# Antibody Fv changes against a Bacteroidales protein

The target is a carboxypeptidase-like regulatory domain-containing protein from Bacteroidales.

Target sequence: MKKCLLLLGAVIFLLSGCGTYNYDIFASVSGVITDAADGTPLENVSVTIIPGANSILTGADGKFNFSDLEEGQYTVSVQKSGYQSNRKTITAVSGETVNADITMAIIPTN

Starting Fv, with heavy (HC) and light (LC) chains each numbered sequentially: VH: QVQLVESGGGSVQPGRSLRLSCEASGFTFSSSTMHWVRQPPGKGLEWVSSIRTGGGITAYADSVKGRFTISRDNARNSLYLQMNSLRLEDTAFYYCAKEPDYSRRSPPRRGYWGQGTLVTVSS VL: QSVLTQPPSASGTPGQRVTISCSGSSSNIDGSPVYWYQQLPGTAPKLLIYRNSKRPSGVPDRFSGSRSGTSASLAISGLRSEDEADYYCAAYDLSGTIKLVFGTGTKVTVL

All structures and binding outcomes here are computed predictions, untested by experiment.

## Candidate 1: HC Y102→R

Under HC Y102→R, predicted affinity falls sharply. In CDR-H3, the tyrosine rests against target P51, whereas the arginine variant yields no reliable bound model. A flexible, charged side chain is probably a poor substitute for a ring against proline. The starting Fv remains the parent sequence.

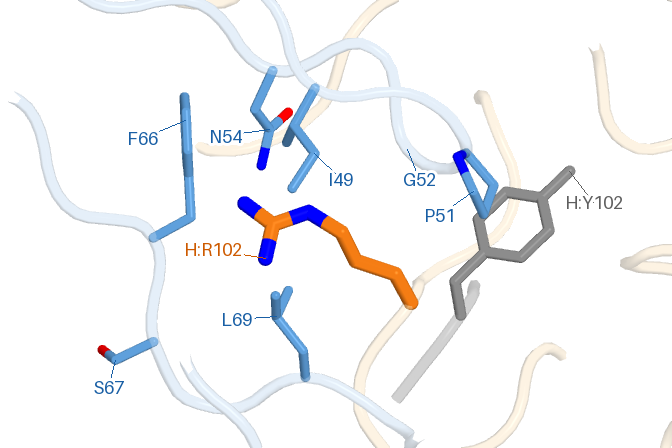
HC Y102→R near target P51, G52 and L69, with the old side chain gray, the new one orange and target residues blue. These views use one predicted model apiece and draw its polar contacts as dashes; the discussion ignores those that don't recur across predictions.

## Candidate 2: HC S31→F, LC P33→L

The binder bearing HC S31→F and LC P33→L is predicted to engage the target far less tightly than the parent sequence does. HC S31 in CDR-H1 only grazes target A53, while LC P33 in CDR-L1 sits against target I50 and P51. The variant cannot be placed with confidence. Either larger side chain might crowd the interface, and both are dropped.

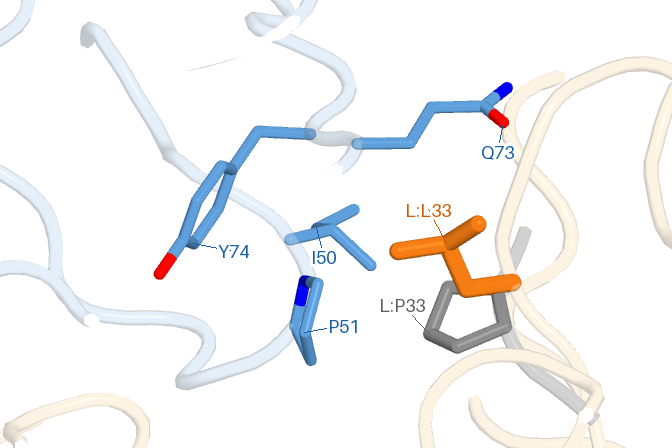
LC P33→L near target I50, P51 and Y74.

## Candidate 3: HC T53→Q, HC R104→P

Given HC T53→Q and HC R104→P, the binder is expected to bind better. In CDR-H2, threonine skims target A53, N54 and S55, while the longer glutamine hydrogen-bonds to the S55 backbone.

In CDR-H3, proline gives up arginine's salt bridge to target E71 and its hydrogen bonds to S94 and the I25 backbone. It keeps contact with target F26 and E70 and adds Y23 and L69. This largely nonpolar patch may suit a compact ring, although either change could account for the gain. Both enter the parent sequence.

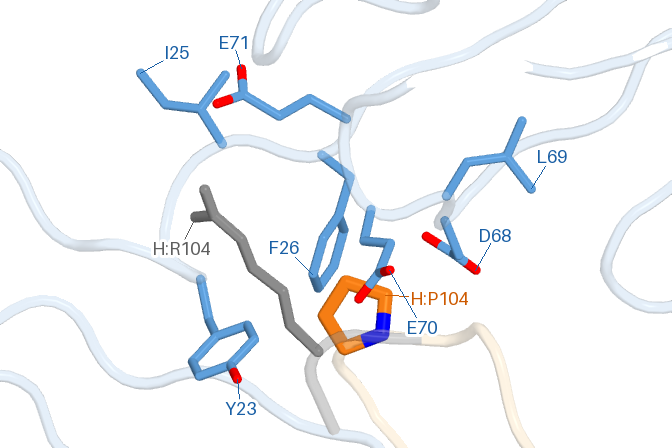
HC R104→P among target Y23, F26, L69, E70 and E71.

## Candidate 4: HC R52→K

Under HC R52→K, computed affinity hardly moves. Both residues reach from CDR-H2 to lie against target A53 and S55 and hydrogen-bond to the A53 backbone, so these long, basic side chains appear interchangeable here. The parent sequence keeps arginine.

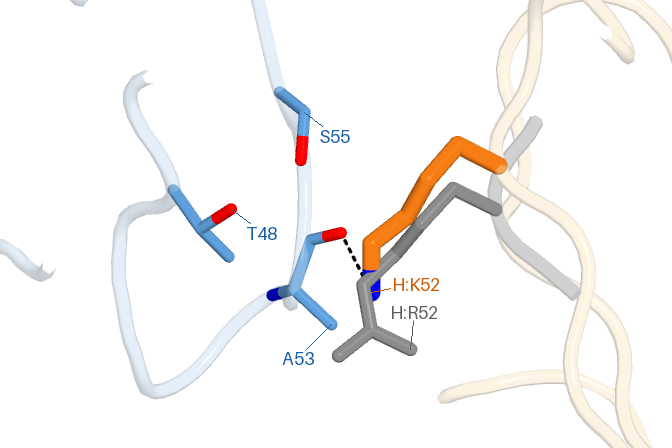
HC R52→K beside target T48, A53 and S55.

## Candidate 5: HC S103→R, LC R51→W

With HC S103→R and LC R51→W, the modelled binder holds the target less tightly than the parent sequence does. In CDR-L2, tryptophan preserves packing with target P51, G72 and Y74 but loses the salt bridge to E70 and the hydrogen bonds to Y74 and the Q73 backbone. That polar loss is a plausible cause. In CDR-H3, serine brushes target D68, and arginine merely brushes D68 and E70. Neither change is kept.

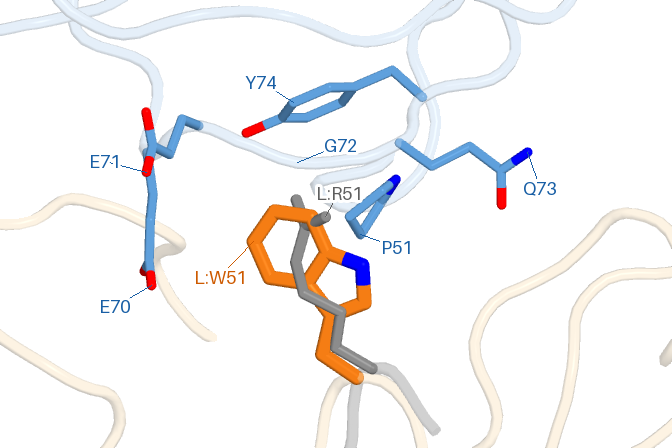
LC R51→W near target P51, E70, Q73 and Y74.

## Candidate 6: LC N28→D

If the binder is given LC N28→D, it is predicted to bind better. The CDR-L1 asparagine has no lasting target contact, while aspartate comes just within reach of target R87. So faint a contact explains little, but attraction between opposite charges may help. The change is carried forward.

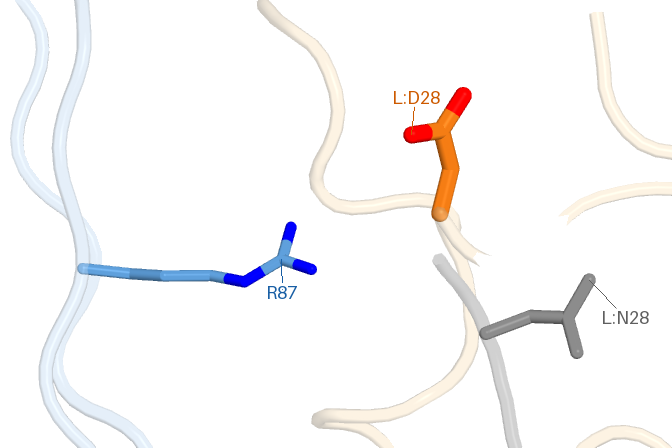
LC N28→D and target R87.

## Candidate 7: LC R51→H, LC G96→L

Under LC R51→H and LC G96→L, predicted affinity declines. Histidine retains the hydrogen bond to the target Q73 backbone but loses the Y74 hydrogen bond and E70 salt bridge. In CDR-L3, leucine makes the same backbone hydrogen bond to target Q79 as glycine.

Elsewhere, LC Y50 and LC K54 pick up target E70, and LC D28 forms a salt bridge with target R87, while some HC packing against target S55 and I25 disappears. The result again suggests that LC R51 is hard to replace, though it is not changed alone. The parent sequence stands.

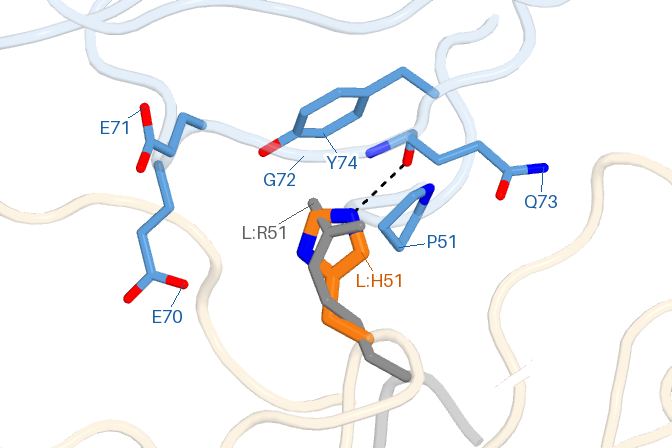
LC R51→H near target E70, G72, Q73 and Y74.

## Candidate 8: HC R52→N, HC G111→A, LC Y35→W, LC T97→V

The binder bearing HC R52→N, HC G111→A, LC Y35→W and LC T97→V is modelled as engaging the target more tightly than the parent sequence does. HC N52 exchanges arginine's contacts with target A53 and S55 for a hydrogen bond to the S55 backbone. In CDR-L1, the broader ring of LC W35 settles against target P51, which tyrosine scarcely reaches.

LC V97 in CDR-L3 gains a marginal contact with target Q79, and HC position 111 in CDR-H3 has no stable contact before or after. The new hydrogen bond and ring packing may both contribute, but their effects cannot be separated. All four changes join the parent sequence.

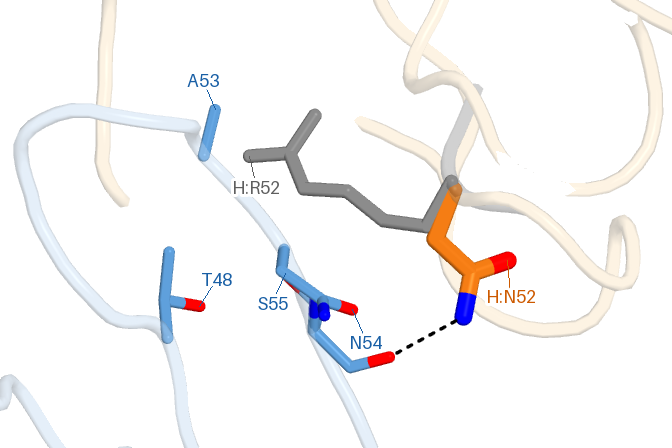
HC R52→N beside target A53, N54 and S55.

## Candidate 9: LC S32→L

Given LC S32→L, the binder is expected to bind about as well as before. Serine in CDR-L1 grazes target I50, while leucine leans on target T75. LC D28 gains a backbone hydrogen bond to target R87, and LC L94 meets target S77. However, LC G31 loses its bond to target T75, and LC I98 leaves target Q79. These shifts seem to cancel, and serine stays.

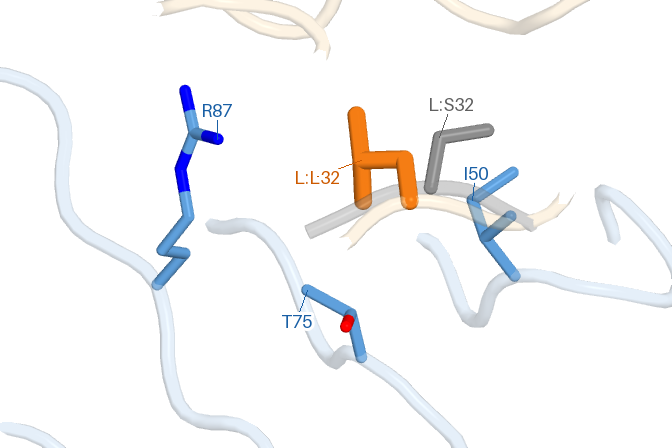
LC S32→L near target I50, T75 and R87.

## Candidate 10: HC Y102→W

Under HC Y102→W, computed affinity drops steeply. Tryptophan still covers target P51 and G52 but loses tyrosine's packing and backbone-to-backbone hydrogen bond with target E70. HC P104, LC P33 and LC W35 also lose packing with target I25, I50 and P51, respectively. The larger ring seems to unsettle its neighbors more than a new salt bridge from LC K54 to target E70 can offset. Tyrosine stays.

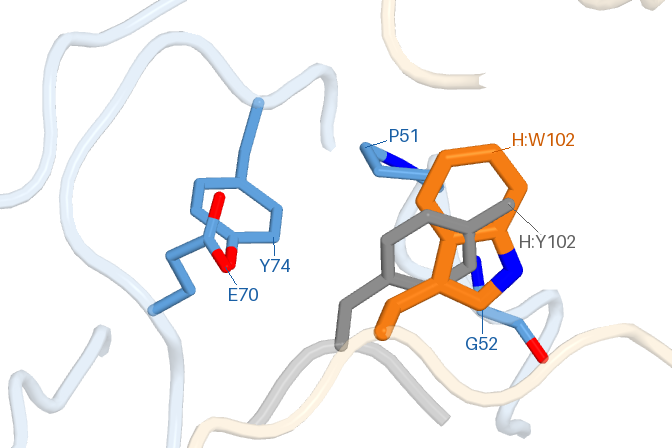
HC Y102→W among target P51, G52, E70 and Y74.

## Candidate 11: HC I57→N, LC S32→N, LC Y92→R, LC L94→P

With HC I57→N, LC S32→N, LC Y92→R and LC L94→P, the binder is predicted to hold the target far less tightly than the parent sequence does. Beforehand, HC I57 in CDR-H2 lies along target strand residues S55, I56 and L57. In CDR-L3, LC Y92 meets target I50 and LC L94 meets target R87, while LC S32 is peripheral.

No dependable complex emerges, so the new contacts are unknown. Replacing nonpolar packing with polar or charged groups may be responsible. The whole set is discarded.

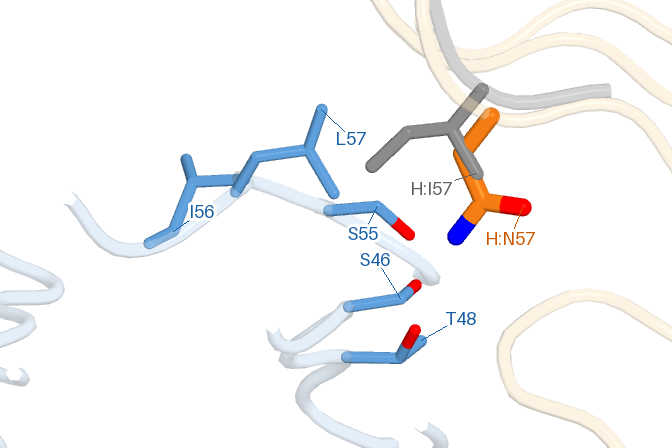
HC I57→N near target S55, I56 and L57, with the variant superimposed on the earlier design's pose.

## Candidate 12: HC I57→L, HC P100→L, LC D28→E, LC I98→F

If the binder is given HC I57→L, HC P100→L, LC D28→E and LC I98→F, it is expected to bind much worse. HC L57 trades isoleucine's strand packing for glancing contact with target T48 and S55. In CDR-L3, LC I98 fits against target T48, S77 and Q79, but phenylalanine lands on target A53 instead.

LC E28 loses touch with target R87, and HC N52 loses its bond to target S55. HC position 100 in CDR-H3 grazes target G52 either way. Shape may matter as much as hydrophobicity along these strands. None of the changes is kept.

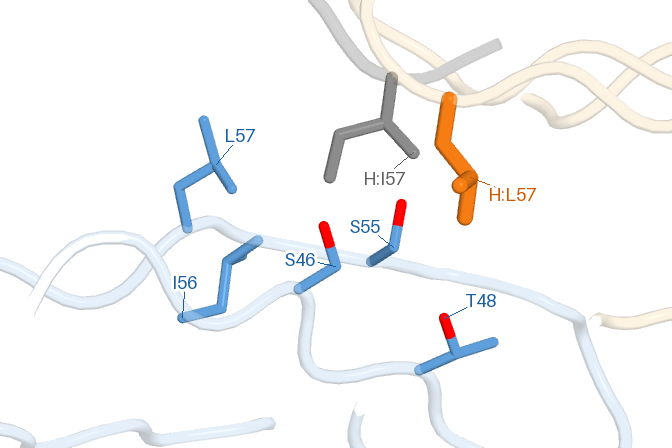
HC I57→L near target T48, S55, I56 and L57.

## Candidate 13: HC R105→G

Under HC R105→G, predicted affinity moves downward. The CDR-H3 arginine lies against target F26, whereas glycine makes no persistent contact. Lost packing, and perhaps a looser loop, could explain the decline. The parent sequence keeps arginine.

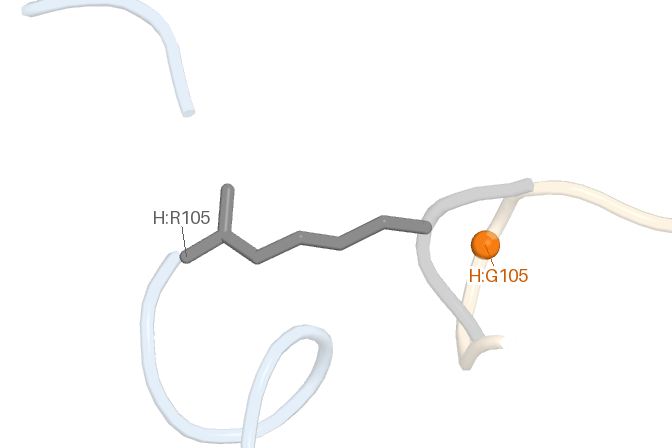
HC R105→G, with the old binder superimposed on the new pose and no target residue close enough to draw.

## Candidate 14: HC Y102→V, HC P104→W

The binder bearing HC Y102→V and HC P104→W is computed to engage the target less tightly than the parent sequence does. Valine keeps contact with target P51 and G52 and the backbone hydrogen bond to E70, but loses E70 packing. Tryptophan adds target D24 and D68 while giving up I25, and LC I98 leaves target Q79. The wider reach apparently fails to make up for these losses. Neither change is kept.

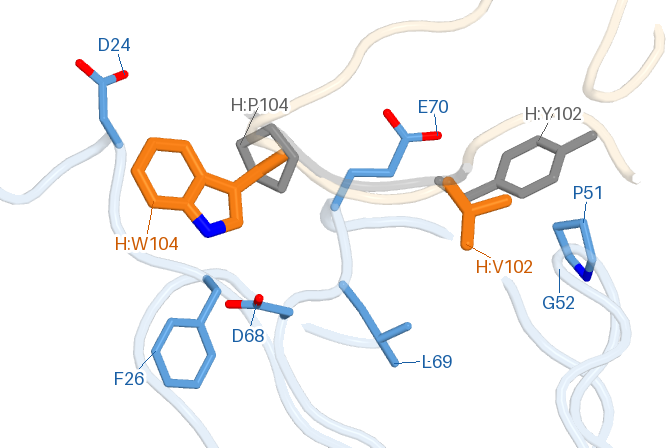
HC P104→W and HC Y102→V near target D24, F26, P51, D68 and E70.

## The resulting design

Candidate 8 is the best overall, with a confidently modelled interface and far stronger predicted binding than the starting Fv. It carries HC R52→N, T53→Q, R104→P and G111→A, plus LC N28→D, Y35→W and T97→V.

Final sequence: VH: QVQLVESGGGSVQPGRSLRLSCEASGFTFSSSTMHWVRQPPGKGLEWVSSINQGGGITAYADSVKGRFTISRDNARNSLYLQMNSLRLEDTAFYYCAKEPDYSPRSPPRRAYWGQGTLVTVSS VL: QSVLTQPPSASGTPGQRVTISCSGSSSDIDGSPVWWYQQLPGTAPKLLIYRNSKRPSGVPDRFSGSRSGTSASLAISGLRSEDEADYYCAAYDLSGVIKLVFGTGTKVTVL

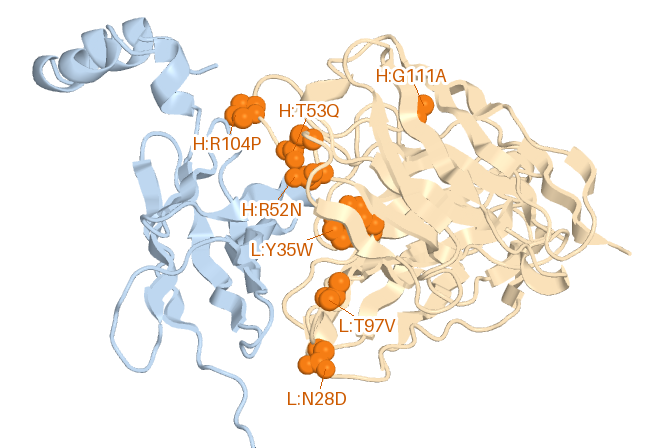
The final complex, with the target pale blue, the binder pale orange and side chains that differ from the start as orange spheres.

## What the predictions favor

Around target I50, P51 and G52, the models favor rings: HC Y102, LC P33, LC W35 and LC Y92. At target E70, they favor backbone pairing with HC Y102 and a salt bridge from LC R51. Target F26 appears to suit compact HC P104 alongside the long side chain of HC R105.

Along the target strands, the preferred design uses amides at HC 52 and 53 for hydrogen bonds and isoleucines at HC 57 and LC 98 for packing. Aspartate at LC 28, near target R87, improves predicted binding on its own.

The clearest things to avoid are arginine or tryptophan at HC 102 and glycine at HC 105. Less directly, the combined changes argue against removing the charge of LC R51, replacing either isoleucine, or adding bulk at LC 33 or HC 104.